# A nanobody against the helical face of a SocA-like Panacea domain

This site mixes charge with grease. Its helices display arginines and lysines alongside a few acidic residues, leucines, a methionine and a tyrosine, so a binder has to cover nonpolar surface while leaving charged groups solvated or paired. The target is an antitoxin SocA-like Panacea domain-containing protein from Methanosarcinaceae, and the binder is a nanobody (VHH).

Target sequence: MGADKKEFILELLAGIGEIRGRTKLQKIIFLGQKELGLREIFDFDEYYYGPYAQDLTSSLDELVSEGKIIEDKIAMGDYIQYSYKLAPGYDSVSSKYIPETTMSKLCRLAKMPRSRIIDYVYRKYLPHRI

Starting nanobody: QVQLQQSGGGLVQAGGSLRLSCAASGRTSSIYVMGWFRQAPGKEREFVGGISLLFDETTYADSVRGRFTISRDDAKATVYLQMNSLKPEDTAVYYCATALRLGSEITEDEVDIWGQGTQVTVSS

In silico complex, binder last:
């Protein structure tokens, strides 16, 4: 995986803090690239459950295995929700990928309920909306 | 579902001011942007300005920048268009609109729901 993909994720988490859900992370970065002026670092494919970037998931998993990101599993009754945040002692000093105004908007998206983000993405970007 | 109810408008002399209102009702939590368009007789409908309710940012068409201001009252689910230094060429039917978009700049083909329209007439 490219170093720029990992550096982007670290920069993002430094700004937004903890994020709950792989799907929410995927959709926030997707919206950043589609509507908020981010460079197209990740390759989003269409799929049954909306846009998805495998290279984002792979980069995230590598950062977890390298100890740079903490992945927590949160029991939600009959399913598990994952959360992600920077490991202690890691700070991104780079502002290479995310302009300040875009980071502010990503922080606003990160605070939205997951269901509202997913609803927006499905309504706008799924070709088979109901 | 969402409905947009407009109010305000009317006749005003050049140099004067008017304030238009657009009140949203129904499922208003799904609204992230509100905008204003206008259509003069015999002309295409054109974007006037918009506000992103999620990002608290505004965008204005060049023809109105500095004269028109969009504001919001979240308690009333209402957006306002304050029109100052009005000119005869501002005469048009004004429409509020919402679109499936996060940012404040809206194109007409992105509009999801239109308000009913409000006539603004600026006399010389």
């Amino acid at each position: 995986m490219g170093a720029d993909k990992k550096e982007f994720i670290l920069e993002l988490l430094a700004g937004i803090g903890e994020i709950r859900g792989r799907t929410k992370l995927q959709k926030i970065i997707f919206l950043g690239q589609k509507e908020l002026g981010l460079r197209e670092i990740f390759d989003f494919d269409e799929y049954y459950y909306g846009p998805y970037a495998q290279d984002l998931t792979s980069s995230l998993d590598e950062l977890v295995s390298e100890g740079k990101i903490i992945e927590d599993k949160i029991a939600m009754g009959d399913y598990i929700q994952y959360s992600y945040k920077l490991a202690p002692g890691y700070d991104s000093v780079s502002s290479k990928y995310i302009p300040e105004t875009t980071m502010s908007k990503l922080c606003r998206l990160a605070k939205m309920p997951r269901s509202r983000i997913i609803d927006y993405v499905y309504r706008k970007y799924l070709p088979h909306r109901i | 579902q969402v409905q947009l109810q407009q109010s305000g408008g009317g006749l005003v002399q050049a140099g004067g001011s008017l304030r238009l209102s657009c009140a949203a009702s129904g499922r208003t939590s799904s609204i992230y942007v509100m905008g204003w368009f206008r259509q003069a007789p015999g002309k295409e409908r054109e974007f006037v300005g918009g506000i992103s309710l999620l990002f608290d940012e505004t965008t204005y068409a060049d023809s109105v920048r500095g004269r028109f201001t969009i504001s919001r009252d979240d308690a009333k689910a209402t957006v306002y268009l304050q029109m100052n230094s009005l000119k005869p060429e501002d005469t048009a039917v004004y429409y509020c609109a919402t679109a499936l978009r996060l940012g404040s700049e809206i194109t007409e083909d992105e509009v999801d729901i239109w308000g009913q329209g409000t006539q603004v007439t600026v006399s010389s």

All structures and binding effects here are computed, not measured, and may be mistaken. Numbering is sequential along each chain and follows no antibody scheme. Each mutant is built from and compared with the parent, the best design so far.

## CDR1 and CDR2 around the target's Met112

Following Y32V and F55Q, the complex is predicted to show greatly impaired binding. In the parent, the binder's Tyr32 lies against the target's Met112, Arg116 and Tyr120 and hydrogen-bonds to Arg116, whereas valine reaches only Tyr120. The binder's Phe55 covers the target's Leu36, Lys105, Arg108 and Leu109; glutamine offers just a backbone hydrogen bond to Arg108. The nanobody shifts, breaking its Leu54 backbone bond to Arg108 and its Glu57 salt bridge to Lys105. Lost aromatic surface is a plausible cause.

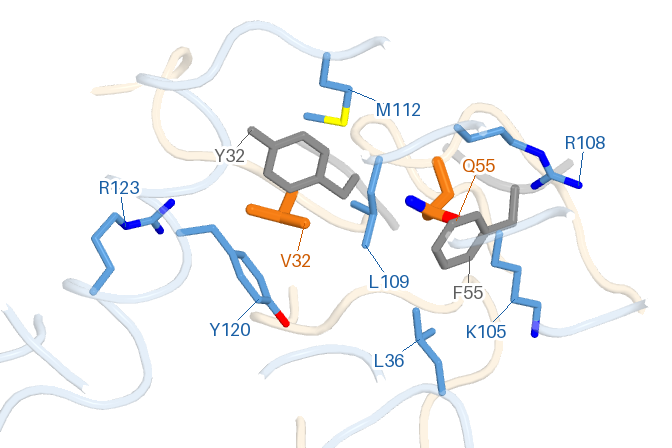
Y32V and F55Q, with old side chains gray, new ones orange, and target residues including Leu36, Arg108, Met112 and Tyr120 blue. Dashes in these pictures mark polar contacts in a single prediction; the discussion ignores those that don't recur across predictions.

Where Y32R and D56E are made, predicted affinity falls steeply, and the mutant has no reliable placement on the target. The binder's Asp56 only grazes the target's Arg108 in the parent. Arginine at binder position 32 would bring positive charge beside the target's Arg116, which may be the greater burden.

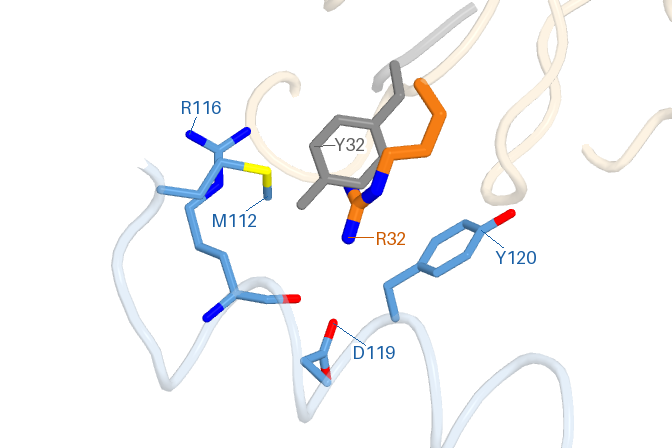
Y32R laid onto the parent's pose, near the target's Met112, Arg116, Asp119 and Tyr120.

## The CDR2 and CDR3 contact patches

The modelled interface for T58P with L100I is worse than the parent's. Binder position 58 makes no lasting contact before or after. Ile100 keeps the leucine's contacts with the target's Tyr120, Arg123 and Lys124. Elsewhere the binder's Ser30 and Leu102 gain contacts while Tyr32 leaves the target's Met112. These exchanges do not clearly explain the decline.

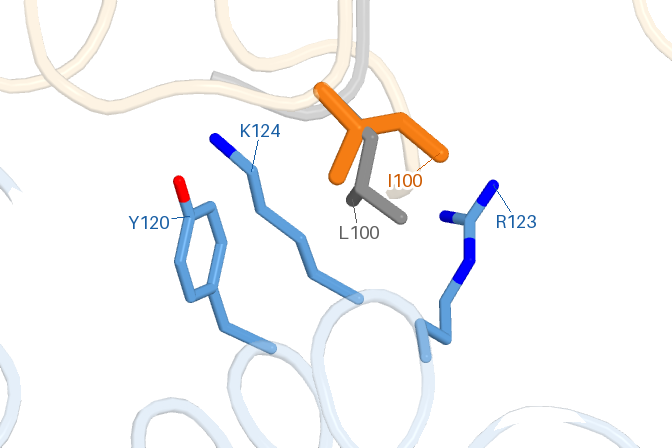
L100I beside the target's Tyr120, Arg123 and Lys124.

Following V33A and L54I, computed binding is much weaker, with no dependable bound arrangement. The parent's Val33 has no steady target contact, but its Leu54 rests on the target's Met112 and makes a backbone hydrogen bond to Arg108. Isoleucine branches closer to the backbone and may fit poorly here, or alanine may leave the loops less well supported.

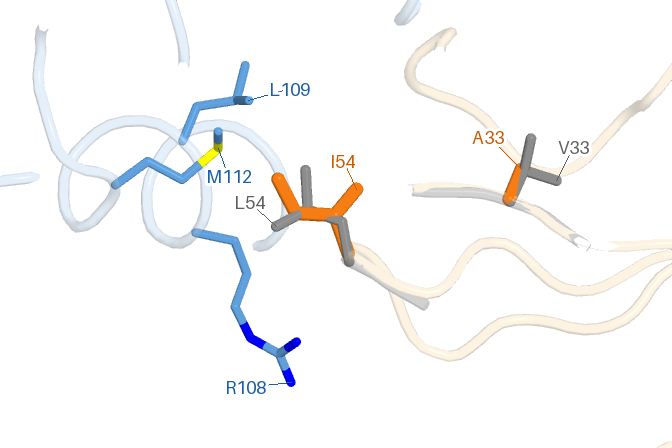
V33A and L54I laid onto the parent's pose, with the target's Arg108, Leu109 and Met112.

Where F55L and L102I are made, expected affinity drops. At binder position 55, leucine no longer reaches the target's Leu36. The parent's Leu102 nestles against the target's Leu31, Glu35 and Tyr120, with backbone hydrogen bonds to the latter two; isoleucine keeps those bonds but trades Leu31 for Leu36. Despite new contacts around the target's Arg116 and Tyr120, the Lys105 salt bridge and Arg108 backbone bond disappear, suggesting that even conservative replacements can unseat CDR2.

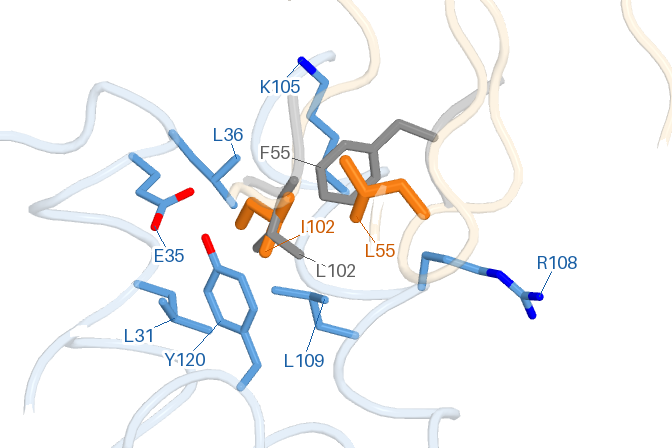
F55L and L102I among the target's Leu31, Glu35, Leu36, Lys105, Leu109 and Tyr120.

For S29K with L102E, the predicted interface is far poorer than the parent's, and its geometry is uncertain. The parent's Ser29 makes a backbone hydrogen bond to the target's Arg116, so lysine could meet repulsion there. Glutamate at binder position 102 would put a carboxylate near the target's nonpolar Leu31 and acidic Glu35. Either could be costly.

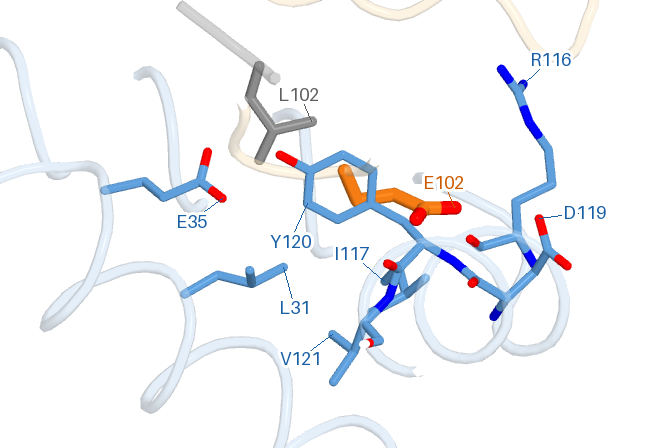
L102E laid onto the parent's pose, near the target's Leu31, Glu35, Arg116 and Tyr120.

## Along the target helix from Arg116 to Lys124

Following S29G and R101V, the modelled complex shows impaired binding. The binder's Gly29 keeps the backbone bond to the target's Arg116. Valine removes the binder's Arg101 charge from beside the target's Lys124, but only brushes that residue, Glu35 and Tyr120. Relieving a like-charge pairing is apparently not enough in this combination.

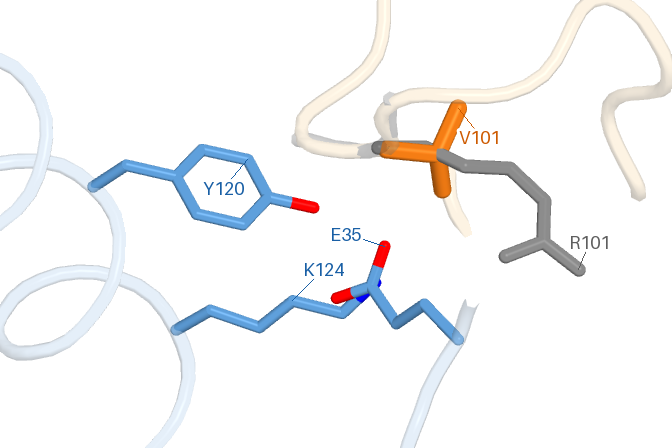
R101V with the target's Glu35, Tyr120 and Lys124.

Where R27Y and S29G are made, predicted affinity is roughly preserved, and the parent is retained. The binder's Arg27 scarcely meets the target's Asp119, and tyrosine finds no steady partner. Gly29 again keeps the backbone bond. Its tolerance here points toward valine as the liability in the previous mutant, though neither replacement is tested alone.

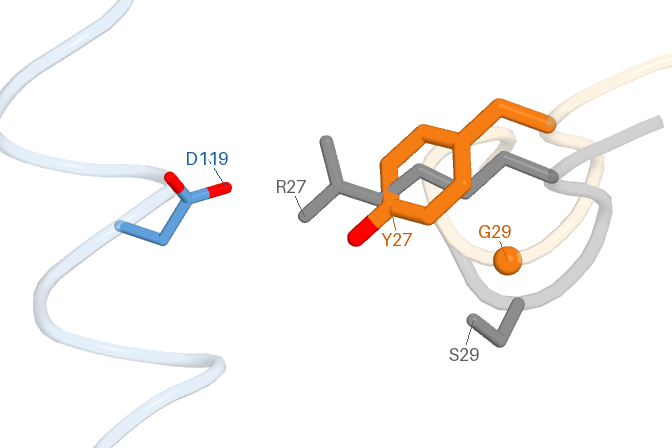
R27Y and S29G with the target's Asp119.

The computed interface for Y32F with L100F is worse than that of the parent. The binder's Phe32 retains the ring contacts but lacks the hydroxyl, and the hydrogen bond to the target's Arg116 goes. Phe100 meets the same target residues as leucine. The cost may lie in the missing bond or the bulkier fit at position 100.

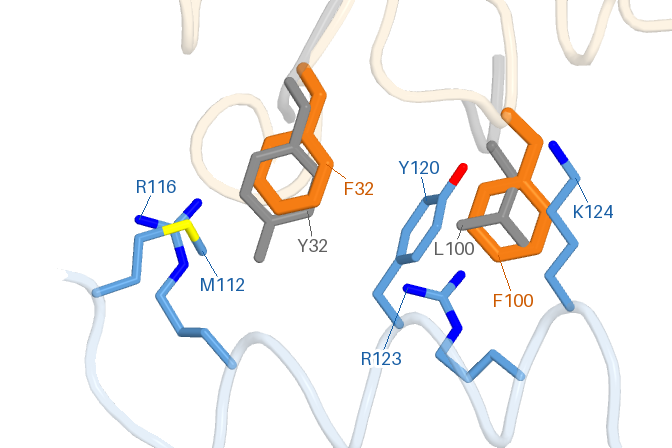
Y32F and L100F against the target's Met112, Arg116, Tyr120, Arg123 and Lys124.

Following S30A and Y32K, predicted binding is severely impaired and no trustworthy pose emerges. The parent's Ser30 has only a glancing contact with the target's Arg123. Lysine at binder position 32, like arginine earlier, exchanges a ring for a positive charge near the target's Arg116, making it the likelier cause.

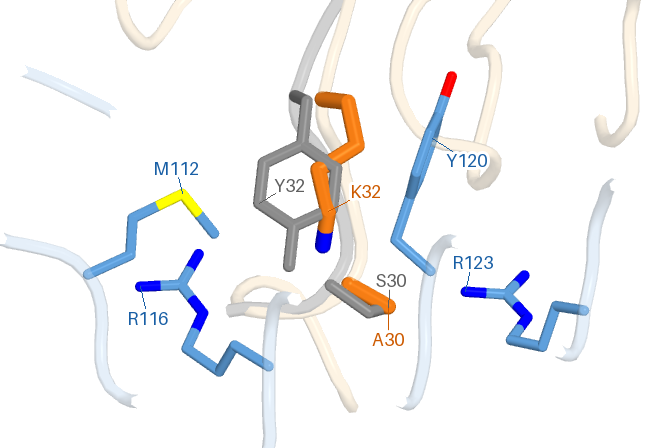
S30A and Y32K laid onto the parent's pose, with the target's Met112, Arg116, Tyr120 and Arg123.

## CDR3 beside the target's Leu31 and Glu35

Where R27W and L102V are made, modelled affinity falls sharply. The binder's Trp27 makes no steady contact. Val102 keeps its backbone bonds but, like isoleucine, exchanges the target's Leu31 for Leu36. Although the binder's Ser30 and Ile31 gain contacts, its Tyr32 leaves the target's Met112 and Tyr120, and its Phe55 leaves Leu36. The shorter side chain may alter how all three loops sit.

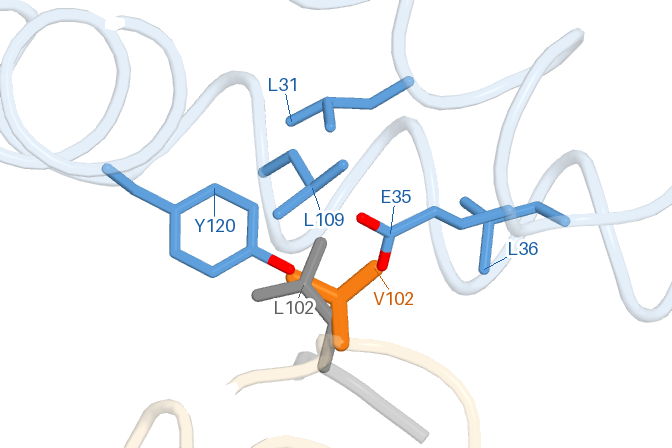
L102V among the target's Leu31, Glu35, Leu36, Leu109 and Tyr120.

The interface for E57Y with L102F is predicted to be much worse than the parent's, and the mutant cannot be placed with confidence. Tyrosine removes the binder charge that pairs with the target's Lys105, while phenylalanine may crowd the space by the target's Leu31 and Tyr120. Their contributions cannot be separated.

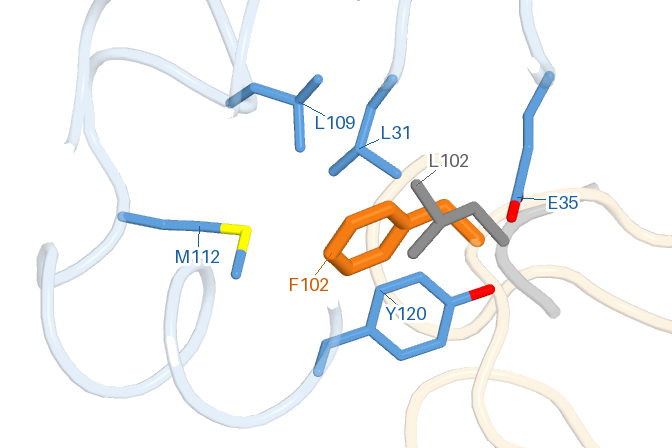
L102F with the target's Leu31, Glu35, Leu109, Met112 and Tyr120.

## The CDR2 tip and the surroundings of binder position 101

Following S29T and L54F, the complex is expected to bind far less well. The binder's Phe54 keeps the leucine's contacts and adds packing against the target's Arg108 and Leu109. However, Thr29 loses the backbone bond to the target's Arg116, and the binder's Leu102 stops leaning on the target's Glu35. The extra ring surface apparently fails to compensate, though the size of the drop is not obvious from these contacts.

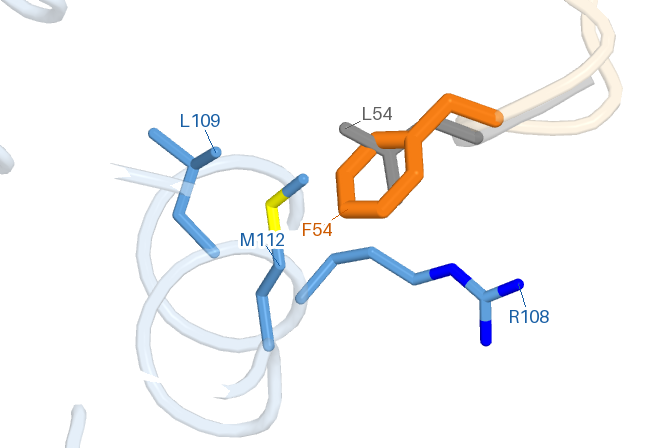
L54F against the target's Arg108, Leu109 and Met112.

Where F55Y and R101Y are made, predicted affinity climbs, and this mutant becomes the parent. The binder's Tyr55 stays on the target's Leu36 and Lys105, while its neighbour Leu54 takes over the packing against Arg108 and Leu109. Tyr101 rests against the target's Glu35 and removes the like charge near Lys124. The binder's Leu102 gives up both backbone bonds and its Glu35 packing. Replacing a repulsion with a real contact may explain the gain, but either tyrosine could contribute.

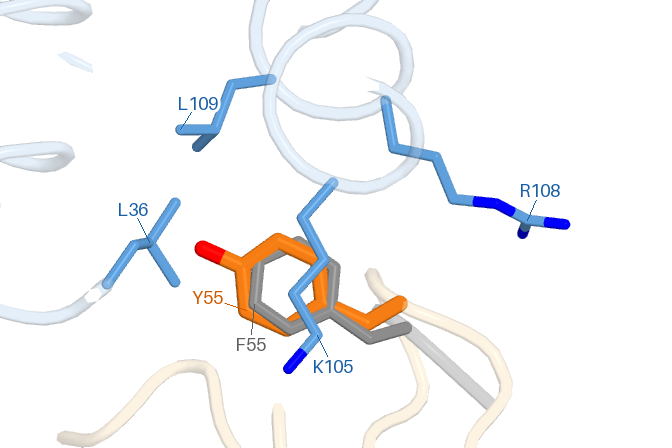
F55Y beside the target's Leu36, Lys105, Arg108 and Leu109.

For L54I with Y55R, the computed interface is far worse than that of the new parent, with no well-defined pose. Arginine would set a positive charge on the binder facing the target's Lys105 and Arg108. Isoleucine may also disturb the packing that Leu54 now provides, although L54I again comes with a second replacement.

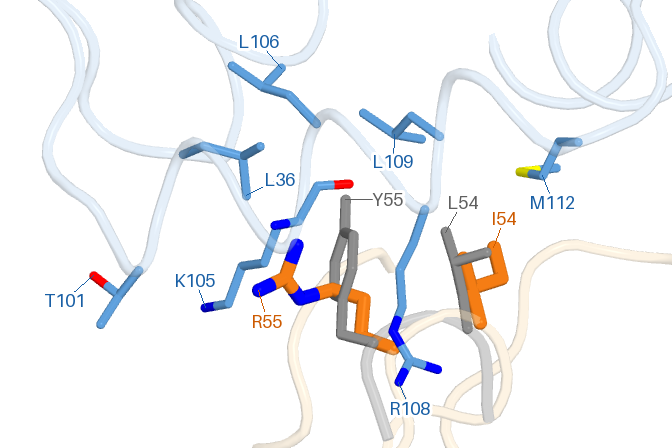
L54I and Y55R laid onto the parent's pose, near the target's Leu36, Lys105, Arg108, Leu109 and Met112.

Following Y32W and Y101F, modelled binding is greatly impaired, and the nanobody's position is unresolved. In this parent, Tyr32 lies on the target's Met112 and Tyr120, where tryptophan may be too large. Loss of the binder's Tyr101 hydroxyl could also matter.

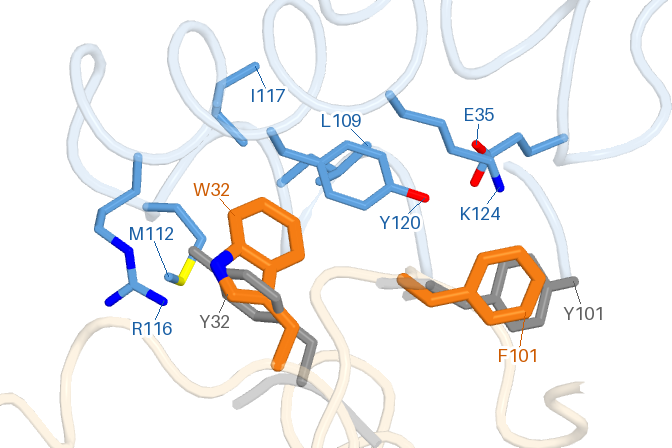
Y32W and Y101F laid onto the parent's pose, with the target's Glu35, Met112, Arg116, Tyr120 and Lys124.

Where S30Y and Y101H are made, expected affinity rises, and both replacements are kept. The binder's Tyr30 lies against the target's Arg116 and Asp119, whereas serine only skimmed Arg123. His101 exchanges packing on the target's Glu35 for a hydrogen bond to Lys124, which a neutral imidazole can accept. The binder's Asp56 also gains a salt bridge to the target's Arg108. Any of these may contribute.

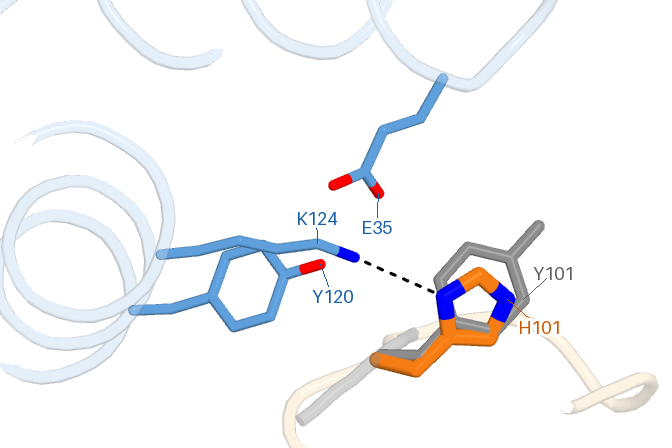
Y101H with the target's Glu35, Tyr120 and Lys124.

## The whole interface

The best design carries S30Y, F55Y and R101H relative to the start. It is predicted to bind better than the starting nanobody, and its interface is modelled with confidence.

Final sequence: QVQLQQSGGGLVQAGGSLRLSCAASGRTSYIYVMGWFRQAPGKEREFVGGISLLYDETTYADSVRGRFTISRDDAKATVYLQMNSLKPEDTAVYYCATALHLGSEITEDEVDIWGQGTQVTVSS

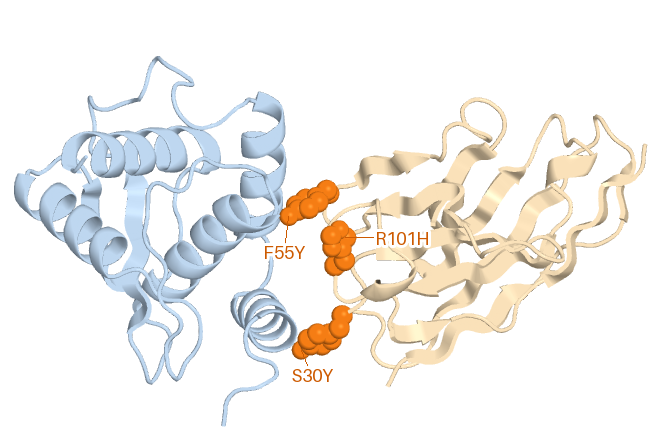
The final complex, with the target pale blue, the binder pale orange and side chains that differ from the start as orange spheres.

The predictions favor a binder with Tyr32 over the target's Met112 and Tyr120, Leu54 and an aromatic residue at 55 across the patch from Leu36 to Met112, and Leu100 and Leu102 against Tyr120. Around this core, they favor the binder's acidic Asp56 and Glu57 opposite the target's Arg108 and Lys105, a small residue at 29 that keeps the backbone bond to Arg116, tyrosine at 30, and a polar ring at 101.

Because replacements come in pairs, these preferences remain inferences. The predictions argue against positive charge at binder positions 29, 32 and 55, negative charge at 102, a smaller or larger side chain at 32, and swapping the interface leucines for β-branched residues or phenylalanine.